Scientist: Which surface does this 77-residue minibinder cover on YchF, the bacterial GTP-binding and nucleic acid-binding protein?

The target sequence: MQEVRAWTFKQGMTAPQCAGIIHTDFERGFIRAEVTSYDDYVQYGGESGAKEAGRQRLEGKEYIMQDGDIVHFRFNV

The starting binder: QSEFARLIDSLSDEELHEVMSKFEKENLGEGMSLPLEIRASKDGKLYLDAADSDDEEDKELNKKMKDALREAVKEAQ

Predicted complex (target, then binder):
Amino acid sequence: MQEVRAWTFKQGMTAPQCAGIIHTDFERGFIRAEVTSYDDYVQYGGESGAKEAGRQRLEGKEYIMQDGDIVHFRFNV
Amino acid sequence: QSEFARLIDSLSDEELHEVMSKFEKENLGEGMSLPLEIRASKDGKLYLDAADSDDEEDKELNKKMKDALREAVKEAQ
């Protein structure tokens, strides 16, 4: 049995809404996200490779979370 | 699985909320932000981890966050 903690999200939720499932302060204080798609993550051998290839994107509060996304977000409260 | 993820997995939702709220109050002053990573899986799950960063302030905050999580896990035992 794997002991990795996970939370459930629904299709169509924004990145701040997804962060808010984990902690309400993450949604309230959400600033911006750096997004790497699943396909780019795999194709370029990880986030660092995707970033070096110019594939990582800056997204705002309206970004709709996609399956497989890796999202680095910043927040303040 | 990173140490950050293991520590988070050892806490209840309520314990995680409390340690994150306390950390924010004690360590995030005005104008400061905390980088976190959320990964969305293809089966509708979200996973939380510390964000990798080359910024020394981000590294310091992540180290302090990990210390706060270690302390919370000890208190939960």

Colleague: It covers two strand edges, around target Trp7 and from Val71 to Phe75, and a helical patch bearing Ile22, His23 and Phe26. The structures and binding effects here are all computed, and would take experiments to confirm.

Scientist: Is the binder variant Glu37→Asp + Lys42→Gln + Ala51→Val predicted to strengthen or weaken binding?

Colleague: Predicted to weaken it, so the start remains the working design. The shorter Asp37 loses the hydrogen bond to target His72, and Gln42 leaves target Tyr38, while Val51 still touches His72. The three effects can't be separated.

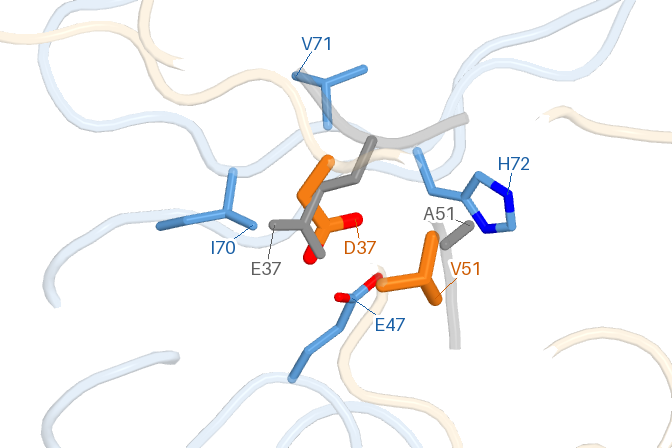
Glu37→Asp + Ala51→Val near target Ile70 and His72, with old side chains gray, new ones orange and target residues blue. The close-ups each come from a single predicted structure, whose polar contacts are dashed; the text counts only contacts that most of the models share.

Scientist: Is Leu11→Gln + Asp13→Tyr a poorer binder than the working design?

Colleague: Yes, far poorer in prediction, with no reliable bound structure. Binder Leu11 and Asp13 both hold target Arg5, through a backbone hydrogen bond and a salt bridge respectively. Tyrosine lacks the charge, which may contribute.

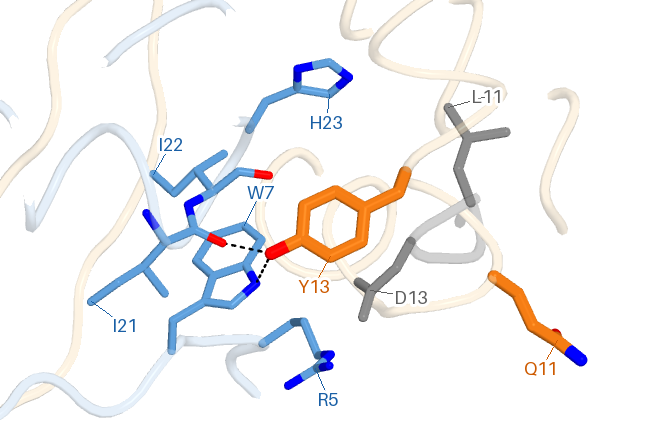
Leu11→Gln + Asp13→Tyr near target Arg5 and Trp7.

Scientist: With Asp52→Pro, would you call the result stronger or weaker?

Colleague: Stronger, as modelled, and it becomes the working design. Aspartate only grazes target His72, whereas proline rests against it, perhaps also stiffening the binder's loop.

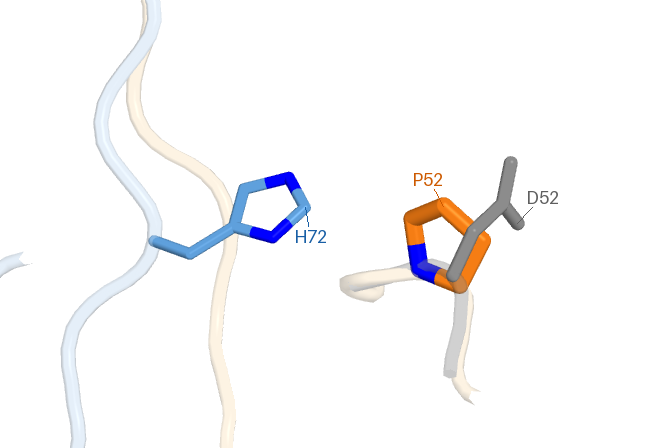
Asp52→Pro beside target His72.

Scientist: Suppose someone swaps in Leu16→Tyr + Glu24→Asp + Pro35→Lys. Is that an upgrade?

Colleague: No, a large predicted downgrade, with no dependable placement. Binder Leu16 normally meets target Trp7, Glu24 meets target Phe75, and Pro35 meets target Arg74. Lysine might repel that arginine, but any of the three could be responsible.

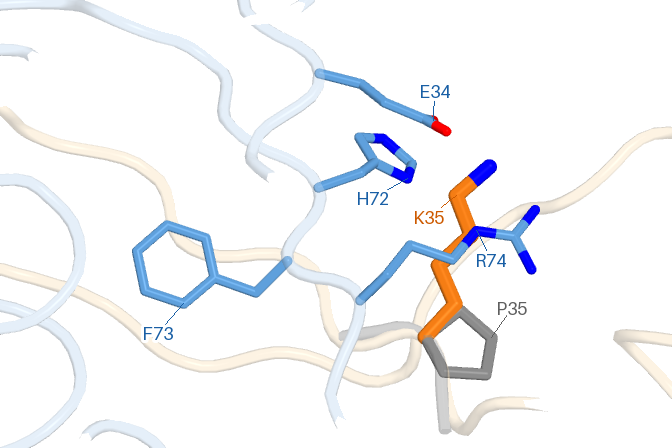
Pro35→Lys near target Glu34 and Arg74.

Scientist: How would Pro35→Glu + Ile38→Val change the interaction?

Colleague: It is expected to weaken it greatly. Glu35 gains a salt bridge to target Arg74 but sits near the target's negative Glu34. Val38 keeps its strand pairing yet loses target Ala19 and Ile22. Repulsion or lost packing may outweigh the new bridge.

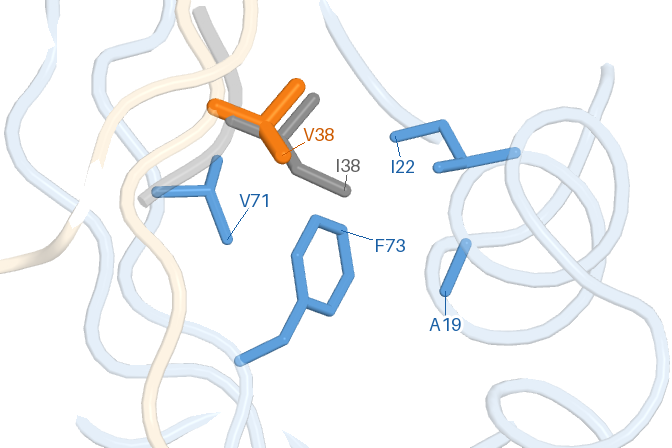
Ile38→Val among target Ala19, Ile22 and Phe73.

Scientist: What would you anticipate from Ile8→Asp + Ser41→Asp + Gly44→Asn?

Colleague: A steep decline in predicted binding, leaving the complex uncertain. Binder Gly44 pairs backbones with target Phe9, where a side chain may fit poorly. The aspartates replace residues that only brush the target, though Asp41 could repel target Asp67.

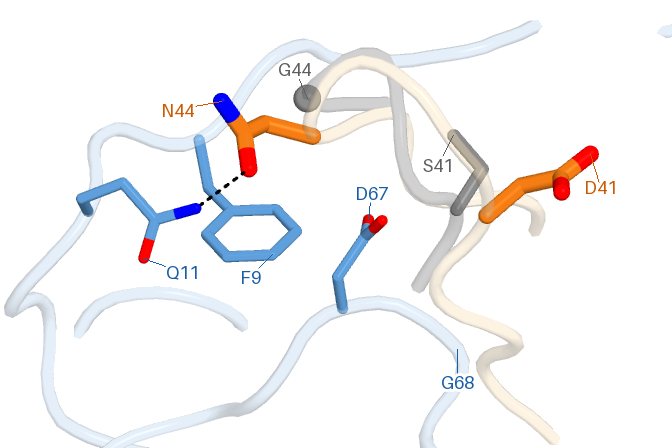
Ser41→Asp + Gly44→Asn near target Phe9 and Asp67.

Scientist: Is Ile38→Phe + Ala40→Ser predicted to strengthen or weaken binding?

Colleague: To weaken it greatly. The binder shifts: Phe38 pairs with target Gly68 and Asp69 instead of Val71, taking over Ala40's partners, while Ser40 moves to target Asp67. Possibly the ring is too bulky for the original site.

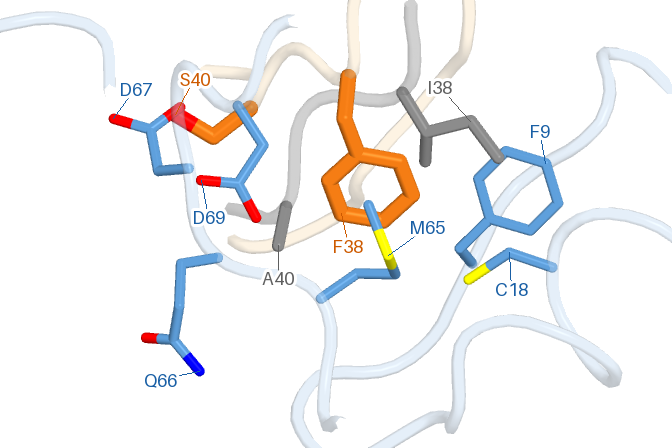
Ile38→Phe + Ala40→Ser near target Phe9, Met65 and Asp67, with the old binder laid onto the new pose.

Scientist: Is Ile8→Ser + Leu16→Phe + Lys45→Asp a poorer binder than the working design?

Colleague: Yes, computed to be much poorer, and its position is unresolved. Binder Ile8 and Leu16 lie by target Trp7, and Lys45 hydrogen-bonds to target Thr8, so this candidate may disturb one strand edge in several places.

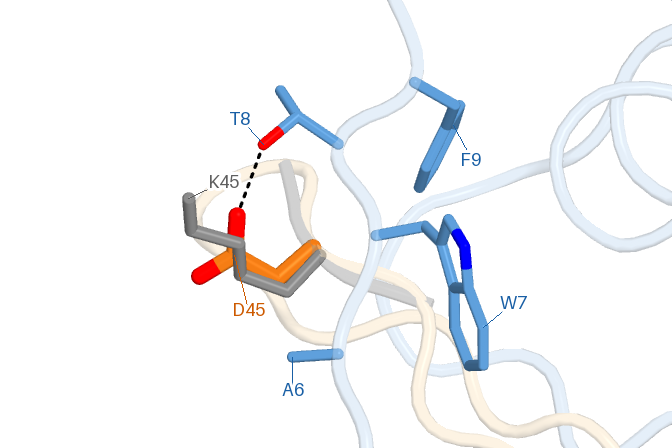
Lys45→Asp near target Ala6 and Thr8.

Scientist: Would His17→Asp + Ile38→Leu make a stronger or weaker binder?

Colleague: Stronger in prediction, and both mutations carry forward. Asp17 hydrogen-bonds to target His23 through its side chain. Leu38 keeps its pairing with target Val71 and trades Ile22 for Cys18 and Met65. Leucine may suit this hydrophobic pocket, though neither mutation is isolated.

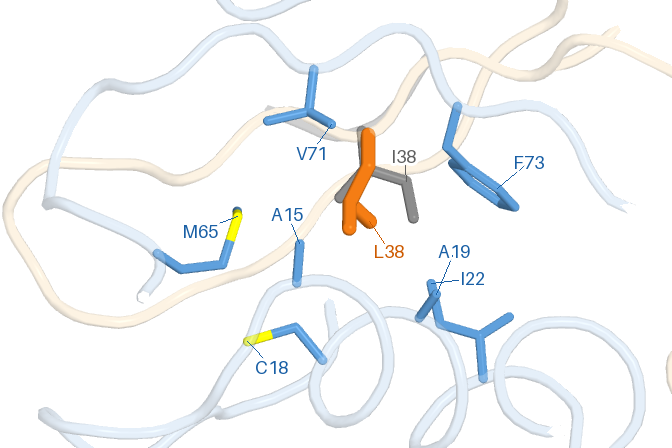
Ile38→Leu among target Cys18, Ala19, Met65 and Phe73.

Scientist: Would swapping in Leu34→Met be an upgrade?

Colleague: No, more of a wash as modelled, so it isn't kept. Both residues lie against target Phe75 and pair with its backbone, suggesting that either hydrophobic chain serves.

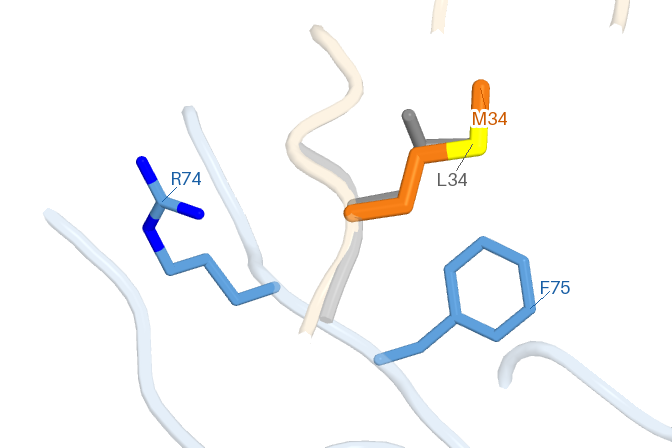
Leu34→Met beside target Arg74 and Phe75.

Scientist: How would Met20→Ile + Lys45→Arg change the interaction?

Colleague: It would sharply weaken predicted binding, leaving no trustworthy complex. Binder Met20 touches target His23 and Phe26, and Lys45 touches target Ala6 and Thr8. Both mutations preserve chemical character, and those contacts don't explain the drop.

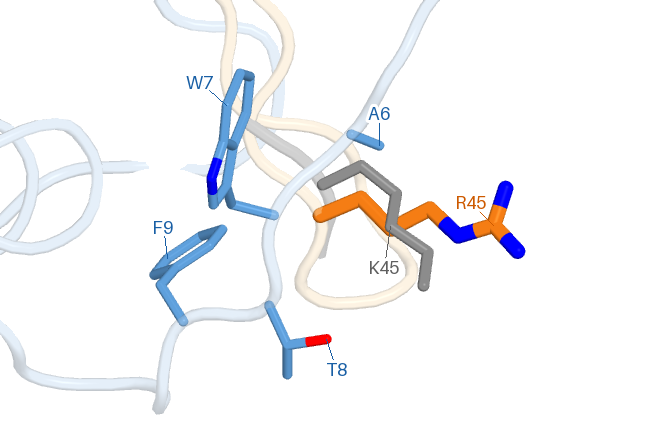
Lys45→Arg near target Ala6 and Thr8.

Scientist: What outcome would you anticipate for Gln1→Arg + Leu16→Val?

Colleague: A large computed decline. Arg1 still touches target Val4, and the smaller Val16 still touches target Trp7, so the contacts offer no clear cause.

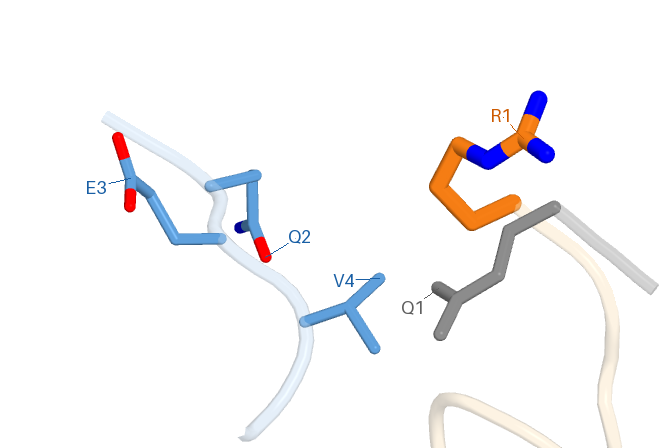
Gln1→Arg near target Glu3 and Val4.

Scientist: Is Ile8→Leu + Asp9→Glu + Asp58→Trp predicted to strengthen or weaken binding?

Colleague: Predicted to weaken it severely. Leu8 keeps its backbone bond to target Arg5, but Glu9 loses its own hydrogen bond there. Trp58 gives up the salt bridge with target Arg74 and finds no lasting partner. Those polar losses plausibly matter.

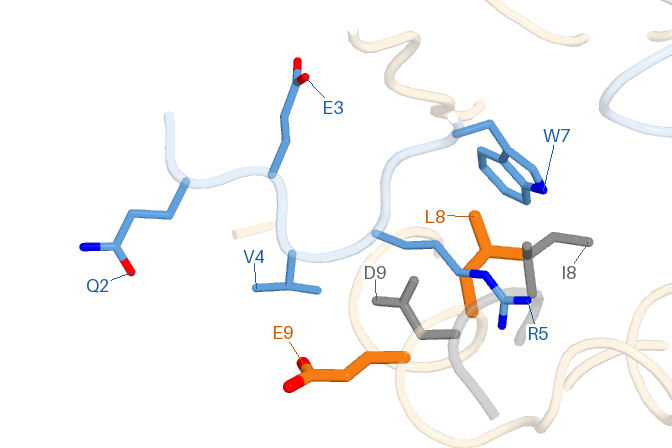
Ile8→Leu + Asp9→Glu near target Val4 and Arg5.

Scientist: Is Met20→Ile + Leu34→Met + Pro35→Val a poorer binder than the working design?

Colleague: No, a better one in prediction, and all three are kept. Ile20 and Met34 retain their predecessors' partners, while Val35 moves from target Arg74 to His72 and Phe73. Valine generally suits strands better than proline, a plausible but unisolated cause. Since Ile20 is tolerated here, suspicion for the earlier drop turns toward Lys45→Arg.

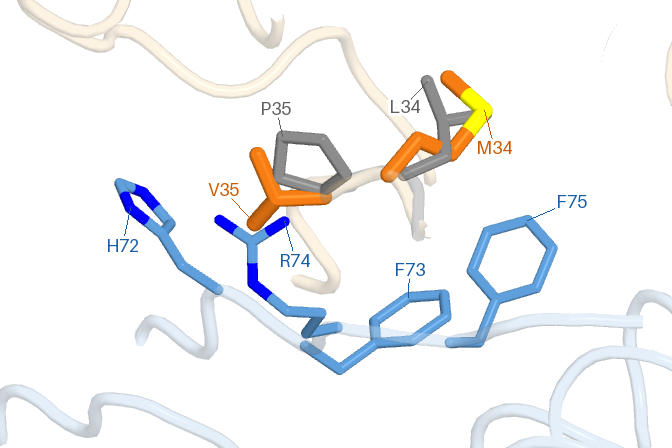
Leu34→Met + Pro35→Val along target His72 to Phe75.

Scientist: With Glu37→Lys, would you call the binder stronger or weaker?

Colleague: Far weaker, as computed, with no convincing bound arrangement. Binder Glu37 sits near target Glu47, so reversing its charge looks attractive. But it also touches target Ile70 and hydrogen-bonds to His72, which apparently matters more.

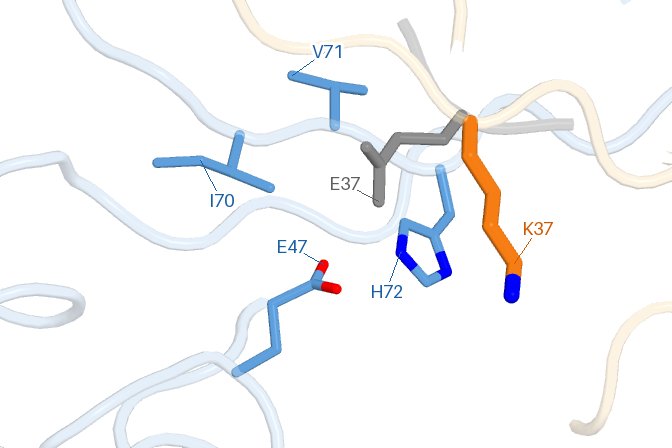
Glu37→Lys near target Glu47, Ile70 and His72.

Scientist: Suppose someone swaps in Leu11→Asp + Glu24→Tyr. An upgrade?

Colleague: No, a major predicted downgrade. Asp11 loses the backbone hydrogen bond to target Arg5, and Tyr24 stays against target Asp25 and Val77 but loses Phe75. Either loss could contribute.

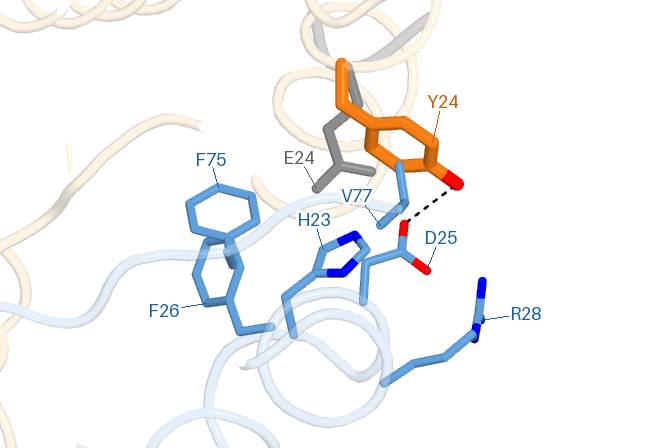
Glu24→Tyr near target Asp25, Phe75 and Val77.

Scientist: How would Val35→Arg + Glu37→Lys change the interaction?

Colleague: It is expected to weaken it drastically, and the binder can't be placed reliably. Both original residues touch target His72. Lys37 is already damaging alone, so any added cost of Arg35 near target Arg74 is unknown.

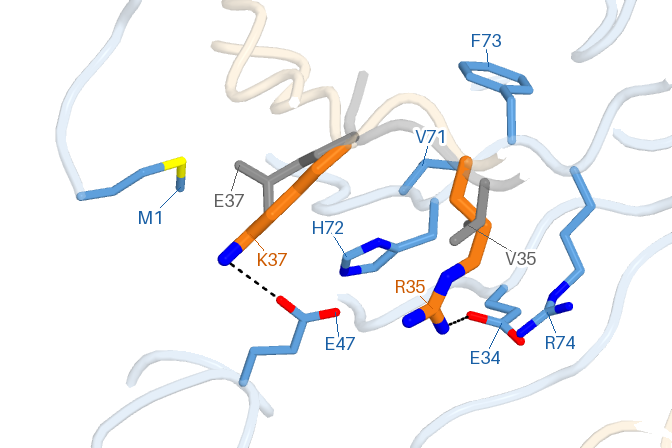
Val35→Arg + Glu37→Lys near target His72 and Arg74.

Scientist: What would you anticipate from Ile8→Val + Glu24→Leu?

Colleague: A predicted improvement, and this becomes the working design. Leu24 keeps the contacts with target Asp25, Phe75 and Val77 while removing a negative charge beside Asp25. Val8 keeps its backbone bond to target Arg5 and now meets Trp7. Relieved repulsion and altered packing may both help.

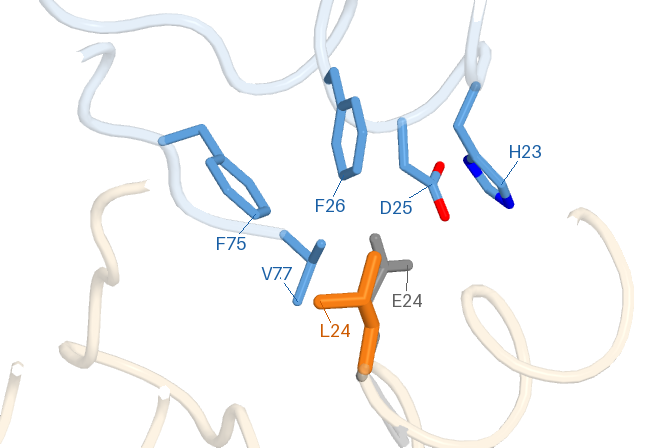
Glu24→Leu near target Asp25, Phe75 and Val77.

Scientist: Is Val8→Leu predicted to strengthen or weaken binding?

Colleague: Neither; predicted binding stays about the same, and valine stays. Leu8 keeps the backbone bond to target Arg5 but leaves Trp7, suggesting that this particular contact is dispensable.

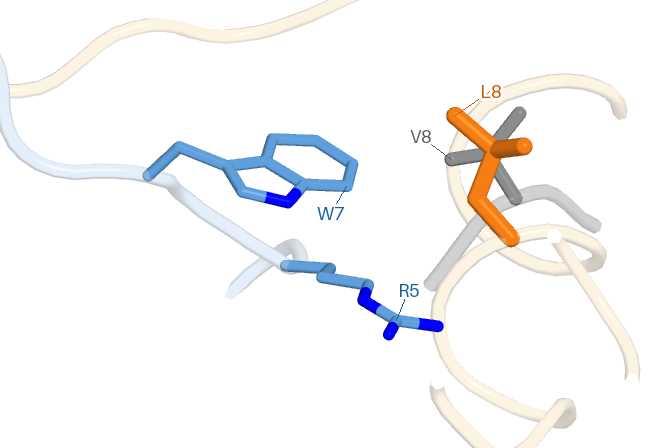
Val8→Leu beside target Arg5 and Trp7.

Scientist: Which candidate is best overall?

Colleague: The one carrying Ile8→Val + His17→Asp + Met20→Ile + Glu24→Leu + Leu34→Met + Pro35→Val + Ile38→Leu + Asp52→Pro. It is predicted to bind far better than the start, with a confidently modelled interface.

Its sequence: QSEFARLVDSLSDEELDEVISKFLKENLGEGMSMVLELRASKDGKLYLDAAPSDDEEDKELNKKMKDALREAVKEAQ

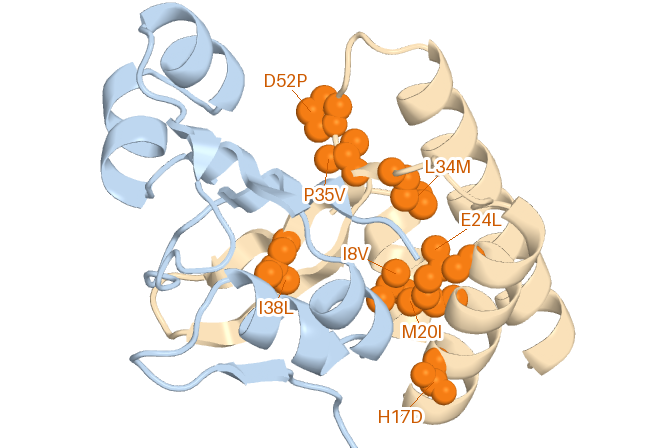
The final complex, target pale blue and binder pale orange, with side chains that differ from the start as orange spheres.

Scientist: So what does this target want from a binder?

Colleague: The predictions favor backbone pairing along both strand edges: binder Met34, Leu36, Leu38 and Ala40 with target Phe75, Phe73, Val71 and Gly68, and binder Gly44 and Leu46 with target Phe9 and Trp7. Around these, they favor moderately sized hydrophobic side chains: Leu38 in the pocket by target Met65, Ile20 on target Phe26, Leu24 on target Phe75, and Val35 and Pro52 against target His72.

They also favor acidic binder residues with specific target partners: Asp13 with Arg5, Asp17 with His23, Glu37 with His72, and Asp58 with Arg74. The clearest thing to avoid is lysine at binder position 37. With less certainty, since these mutations come in groups, avoid valine or phenylalanine at 38, charge at 35, and replacing binder Leu11, Leu16, Gly44 or Lys45.